The binder covers a largely hydrophobic surface on a DUF5063 domain-containing protein from Nostoc. One side of this surface is the target's N-terminal helix, which presents aliphatic and aromatic side chains along with an arginine. The rest is formed by a stretch nearer the C-terminus, mostly helical, and by a loop in which aspartates flank a leucine and a proline. The binder is an 81-residue helical miniprotein that meets this surface mainly through its second and third helices.

Target sequence: MLLLSIFTICRILFSNWYKYCDWAEGYSDNPEQDIITARKLLAELHLGIIDLLEIDLPDMNCEEEVETVRSSYELSSIYQRLKILPIDNYWDVFEPLNLEDNQPVLNSIIDDLNDIYQDLKRGLIIYNQAYFMEALWEWCFHFEIHWGAHLVGAQRAIHNYFS

Starting binder sequence: SYEEAFEEAKQNALDAMAELEEAEANADGDADADLIKDLSDNLMYLMFDLMQVVLNELKAQGKSDLEAPFESIDIVKNLLQ

Folding the sequences together gives this model.
Amino acid sequence: MLLLSIFTICRILFSNWYKYCDWAEGYSDNPEQDIITARKLLAELHLGIIDLLEIDLPDMNCEEEVETVRSSYELSSIYQRLKILPIDNYWDVFEPLNLEDNQPVLNSIIDDLNDIYQDLKRGLIIYNQAYFMEALWEWCFHFEIHWGAHLVGAQRAIHNYFS
Amino acid sequence: SYEEAFEEAKQNALDAMAELEEAEANADGDADADLIKDLSDNLMYLMFDLMQVVLNELKAQGKSDLEAPFESIDIVKNLLQ
Repeated sequence: MLLLSIFTICRILFSNWYKYCDWAEGYSDNPEQDIITARKLLAELHLGIIDLLEIDLPDMNCEEEVETVRSSYELSSIYQRLKILPIDNYWDVFEPLNLEDNQPVLNSIIDDLNDIYQDLKRGLIIYNQAYFMEALWEWCFHFEIHWGAHLVGAQRAIHNYFS
Repeated sequence: SYEEAFEEAKQNALDAMAELEEAEANADGDADADLIKDLSDNLMYLMFDLMQVVLNELKAQGKSDLEAPFESIDIVKNLLQ
């Protein structure tokens, strides 16, 4: 039961993670189609990571080989690719559950999508080196502290664009 | 050899799966929760060890970075069902 669940989740995750990264590394000359595609890809990422977070992964010991892969690989930014999008800046609130003295901050969809790409791609490189558990842990940990906020921020702004 | 590494990793995962299933069948409330967690963690490590053996062989056979991970998941899933 655990075994079947994790295989299904890994298969779907790997497919959707690759689709996002392929889109991010690719080319577009149609701003409207590009943001339609981005919206769908972000929804697939969100469902996938929530499914992964429900698996009780073991505590991980970081192998030196994985740390070397992680620290030695430099990812190109995708900012130029993302400039085709029809929107970028949006207002956000830093701590949305803190109801005291909150000020809006200016966020960027382009920065959000690049940050998501960096975290997902790094894990895919680790995964392709056969460090499967380490890649899963990487995505879950960084979803909590980094790309998760960027995901929901971008989704909110994109939803408003289509509203 | 690949065949020897594969059969060893496969048998280790099958043995761990049987041990977890037995412990789950015999579980009595919360008293066995730590044991179930330990066995689940061990099974997950052994499953990914098996996937690593398969992935490395697929790459040695010339499978691409896109093909090898999908095939390794499918191969191991079919073996352990």

Each mutant is compared with the incumbent, meaning the best design up to that point, which at first is the starting sequence. All structures and outcomes described here are computational predictions, and none has been checked in the laboratory.

## Mutant 1: D74L

D74L, in binder helix 3, leaves predicted binding about the same. The aspartate lies against target R11 and forms a salt bridge with it, whereas the leucine only grazes target C10. Binder F70 also loses contact with target R11 and S15, and binder Q52 loses its hydrogen bond to the backbone of target A130. The salt bridge therefore seems to contribute little overall, as is common when water competes for both charges. The starting design remains the incumbent.

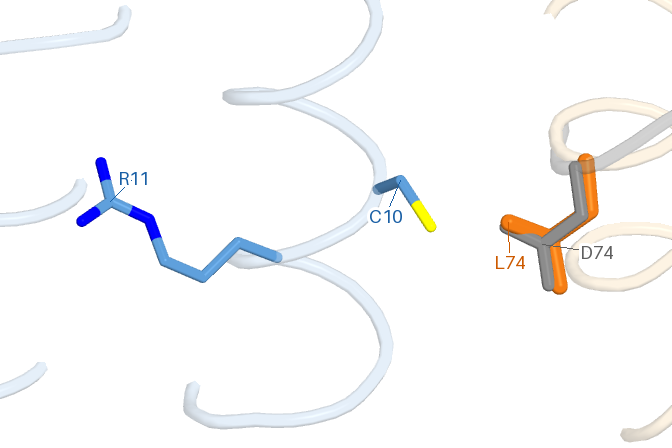
The D74L site with target C10 and R11, showing the old side chain in gray, the new one in orange and target residues in blue. Throughout, dashed lines are the polar contacts of just the one model drawn; the text counts only contacts that most of the models share.

## Mutant 2: F48R

F48R, in binder helix 2, gives a far poorer predicted binder. The phenylalanine sits in a hydrophobic cluster formed by target I6, C10, F132, M133 and L136. The arginine mutant cannot be placed reliably on the target, so its contacts are unknown. A likely explanation is that the mutation removes a well-fitting ring and introduces a charge where these nonpolar neighbors cannot compensate for it. F48 is retained.

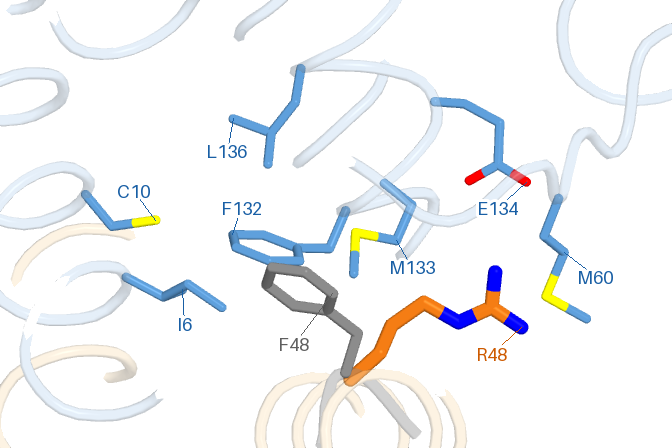
F48R among target residues including I6, C10, F132, M133 and L136.

## Mutant 3: Y45D

The Y45D mutant is a poorer predicted binder than the incumbent. From helix 2, the tyrosine rests on target P58 and forms a hydrogen bond with the backbone of target D59. The much shorter aspartate loses that bond and makes only marginal contact with target P58 and M133. Reduced reach probably accounts for the decline, and an added negative charge beside an acidic loop may contribute. The mutation is dropped.

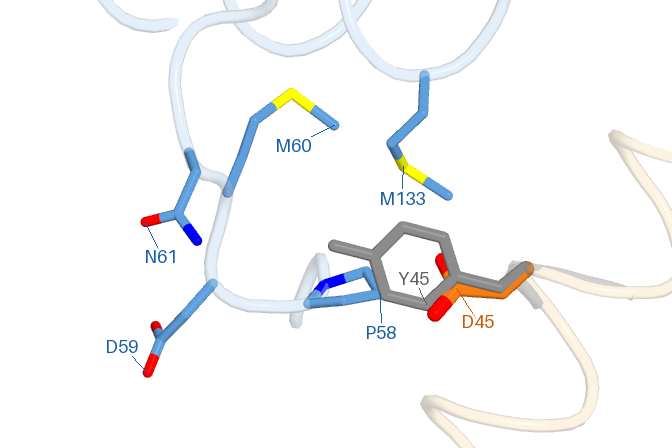
Y45D beside target P58, D59, M60, N61 and M133.

## Mutant 4: Q52I

With Q52I, the design is a poorer predicted binder. The helix 2 glutamine touches target A130 and hydrogen-bonds to its backbone. Isoleucine keeps the contact and adds target F132, but the hydrogen bond disappears, and binder F48 no longer reaches target C10. The same bond is lost without penalty in D74L, so it is unlikely to be the whole explanation. A bulky, β-branched side chain may fit awkwardly here and disturb the neighboring packing. The incumbent keeps Q52.

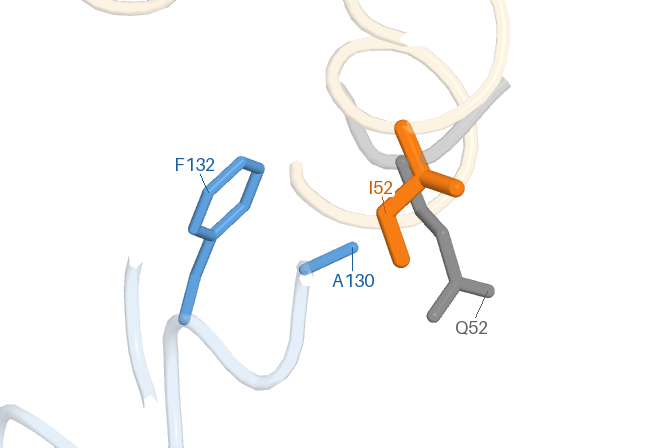
Q52I next to target A130 and F132.

## Mutant 5: M51Q

M51Q, in binder helix 2, gives a far better predicted binder. The methionine makes nonpolar contact with target F7 and F132. Glutamine, which is similar in length, gives up F7, stays against F132 and forms a hydrogen bond with target Y127. Nearby, binder F48 gains target F7 and binder I73 gains target Y127. There are losses too: binder F48 leaves target C10, binder L80 leaves target F7, and binder Q52 no longer bonds to the backbone of target A130.

The gain plausibly comes from an amide that supplies a partner for the tyrosine hydroxyl while preserving some of the methionine's packing. A mostly hydrophobic surface can thus favor a polar side chain at a specific site. The M51Q mutant becomes the incumbent.

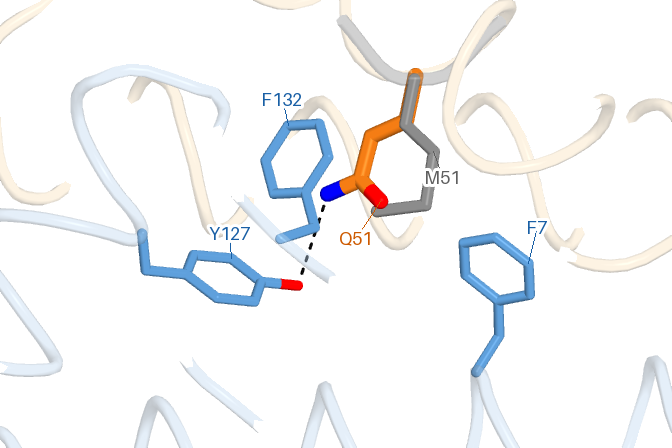
M51Q with target F7, Y127 and F132.

## Mutant 6: L55P

Adding L55P makes the design a poorer predicted binder. The leucine, late in helix 2, contacts target A130 and F132, and the proline retains only F132. Binder D65 loses its hydrogen bond and packing with target N128, and binder M17 separates from target M1. In exchange, binder F48 and L66 pick up target C10 and F14, respectively, and binder Q52 recovers its bond to the backbone of target A130. Proline lacks the backbone NH needed for helical hydrogen bonding, so local distortion may compound the loss of the leucine's packing. L55 stays.

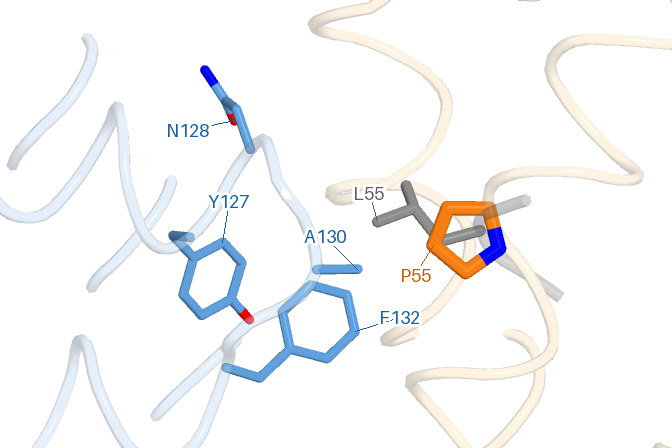
L55P near target Y127, N128, A130 and F132.

## Mutant 7: F70L

The F70L mutant is a better predicted binder than the incumbent. At this helix 3 position, both side chains lie against target R11, F14 and S15. The only other difference in contacts is that binder D65 now hydrogen-bonds to target N128 through its backbone instead of its side chain. The smaller leucine may settle more easily against the target helix, but the contacts do not clearly explain the improvement. The mutation is carried forward, making M51Q+F70L the incumbent.

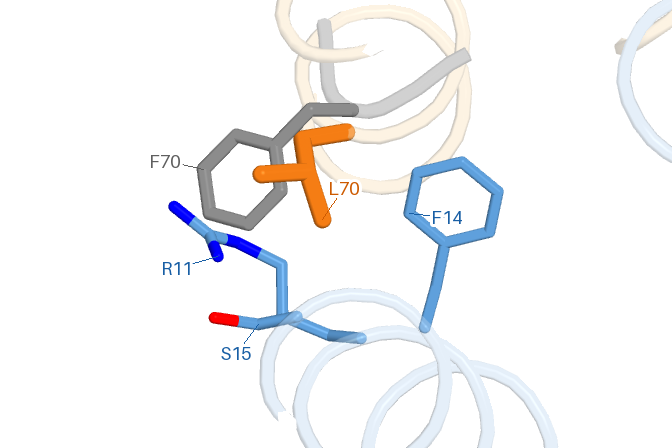
F70L against target R11, F14 and S15.

## Mutant 8: L43N

L43N has no appreciable effect on predicted binding. The leucine in binder helix 2 touches target L3, and the asparagine does the same. Because a polar amide can stand in for a hydrocarbon side chain, this contact appears to be peripheral and to depend little on hydrophobic burial. The incumbent is unchanged.

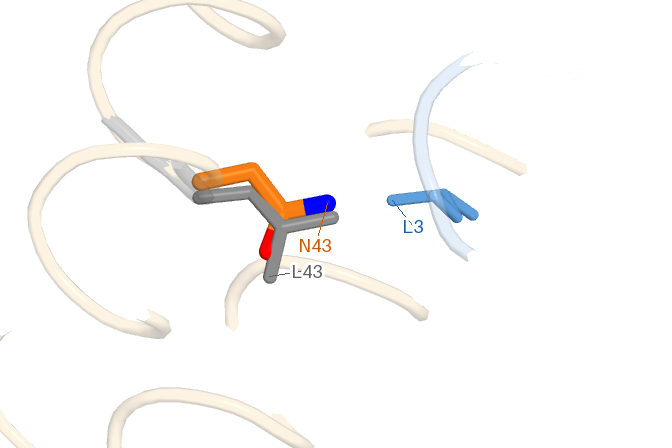
L43N beside target L3.

## Mutant 9: S40W

With S40W, the design is a comparable predicted binder. The helix 2 serine scarcely reaches target L3, while the tryptophan spreads over target L2, L3 and I6. Binder K77 also gains target L4 and T8, and binder L80 gains target L3. However, binder K37 loses its hydrogen bond to the backbone of target D56, and binder F48 loses target L136. These changes may cancel, or the extra surface near the target's N-terminus may simply be worth little. S40W is not adopted.

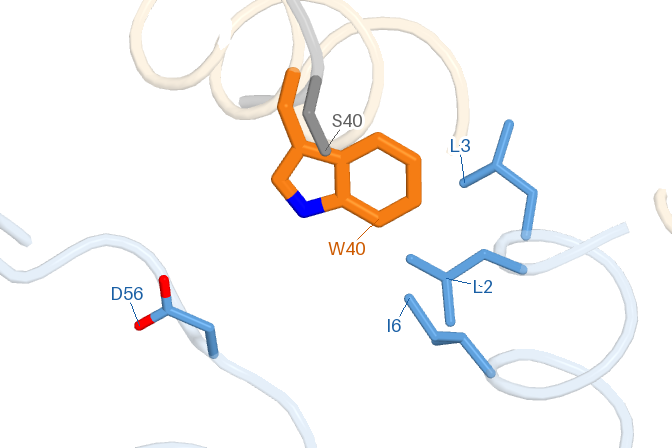
S40W with target L2, L3, I6 and D56.

## Mutant 10: V76A

V76A is neutral for predicted binding. Valine and alanine both contact target F7 from binder helix 3, and in the mutant, binder M47 and L80 additionally reach target L4. A methyl group seems sufficient here, perhaps because other binder side chains also cover target F7. The incumbent keeps its valine.

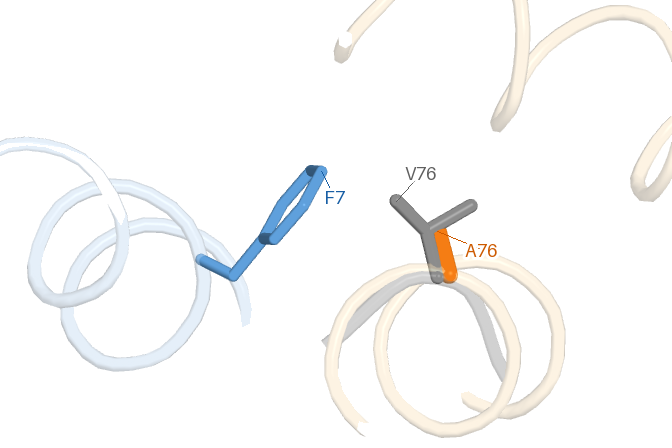
V76A next to target F7.

## Mutant 11: L66I

The L66I mutant is neither a better nor a poorer predicted binder. Leucine, at the start of helix 3, rests on target Y18. Isoleucine preserves that contact and extends to target F14. The two isomers offer similar hydrophobic bulk, which may be why the added contact brings no evident benefit. L66 is kept.

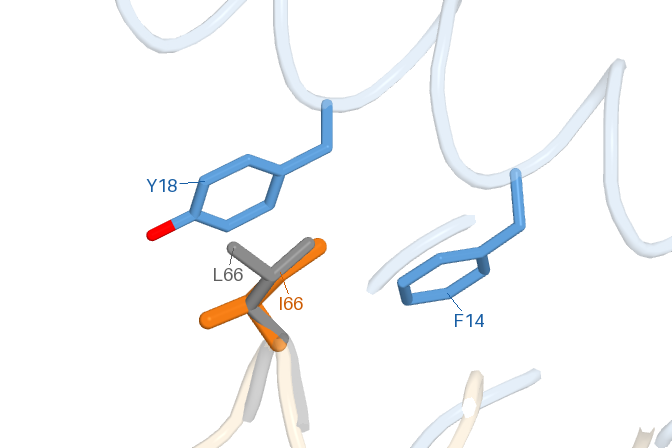
L66I with target F14 and Y18.

## Mutant 12: K59H

Predicted binding holds steady with K59H. The lysine, near the end of helix 2, donates a hydrogen bond to the backbone of target N128. Histidine also hydrogen-bonds to N128 and lies against it, and binder L55 and P69 come into contact with the same target residue. One polar interaction apparently substitutes for another, and the incumbent stands.

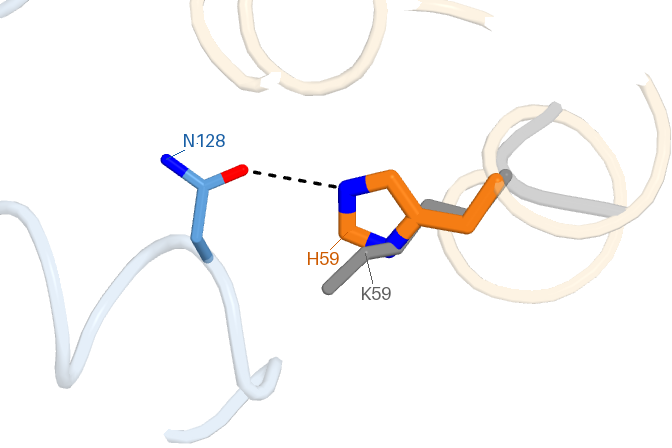
K59H beside target N128.

## Mutant 13: Q52A

Q52A yields a predicted binder on a par with the incumbent. In this background, the glutamine touches target A130 without a hydrogen bond. Alanine only brushes target A130 and F132, while binder L55 gains target N128 and binder L80 gains target L4. Tolerance of this truncation supports the idea that Q52I suffers from the shape of isoleucine more than from the absence of glutamine, although the two mutations are made in different incumbents. Q52A is not carried forward.

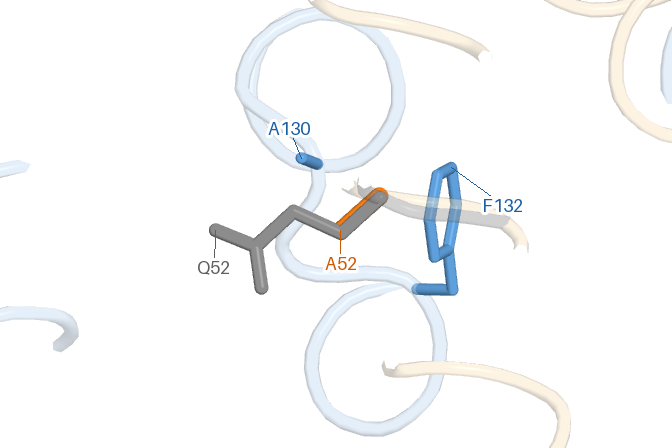
Q52A with target A130 and F132.

## Mutant 14: L43V

L43V leaves predicted binding essentially where it is. The shorter, branched valine maintains the leucine's contact with target L3. Together with L43N, this suggests that binder position 43 is fairly insensitive to both polarity and modest changes in size. The leucine remains.

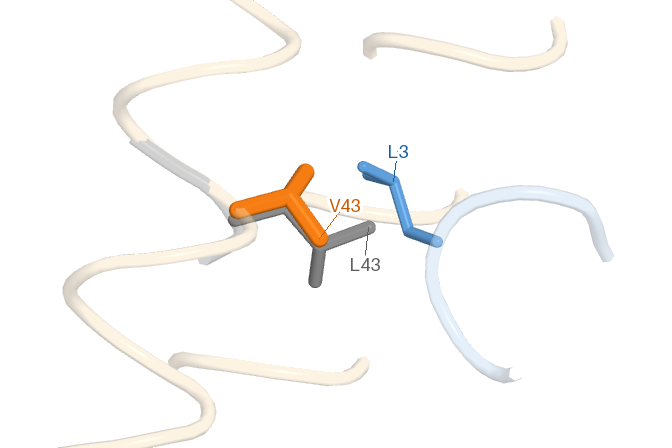
L43V next to target L3.

## Mutant 15: L66F

The L66F mutant is a roughly equivalent predicted binder. Like leucine, phenylalanine lies against target Y18, and farther along helix 3, binder K77 gains contact with target T8. Pairing aromatic rings offers no apparent advantage. Since leucine, isoleucine and phenylalanine behave alike, the exact shape of the hydrophobic group seems unimportant here. The incumbent is retained.

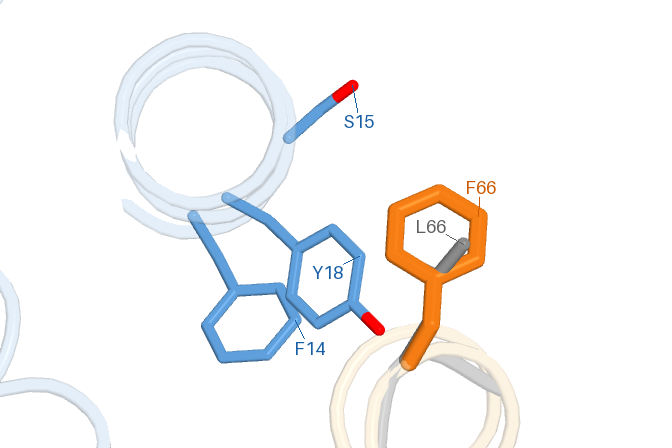
L66F near target F14, S15 and Y18.

## Final design and interface preferences

The best design in the series is M51Q+F70L, a far better predicted binder than the starting sequence, and its interface is modelled with confidence.

Final binder sequence: SYEEAFEEAKQNALDAMAELEEAEANADGDADADLIKDLSDNLMYLMFDLQQVVLNELKAQGKSDLEAPLESIDIVKNLLQ

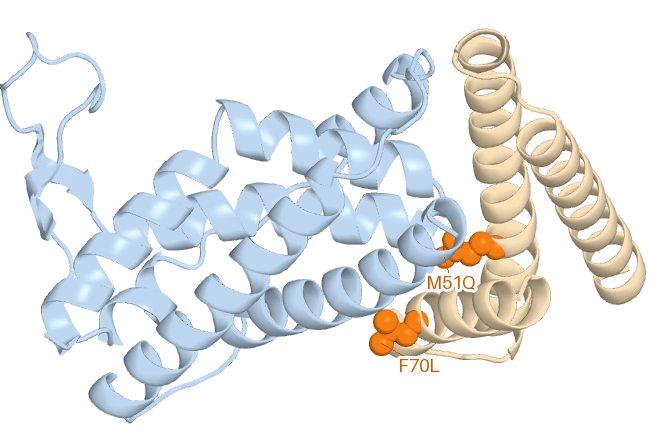
The whole final complex, with the target in pale blue, the binder in pale orange and the side chains changed by M51Q+F70L as orange spheres.

The predictions favor a hydrophobic center on binder helix 2, supported by well-placed polar groups. Binder F48 fits among target F7, F132, M133 and L136, with binder M44 and M47 covering the adjacent surface. Glutamine at binder position 51, hydrogen-bonded to target Y127, is strongly preferred to methionine. On either side, binder Y45 provides the reach to engage target P58 and the D59 backbone, and binder L55 provides a helix-compatible nonpolar group for target A130 and F132. On helix 3, leucine is preferred to phenylalanine at position 70, facing target R11, F14 and S15.

Binder positions 40, 43, 59, 66, 74 and 76 accept the substitutions examined, as does position 52 for alanine, and extra contacts at these sites do not by themselves improve predicted binding. The changes to avoid, according to the predictions, are a charged arginine at position 48, a short acidic side chain at 45, a β-branched isoleucine at 52 and a proline within the helix at 55.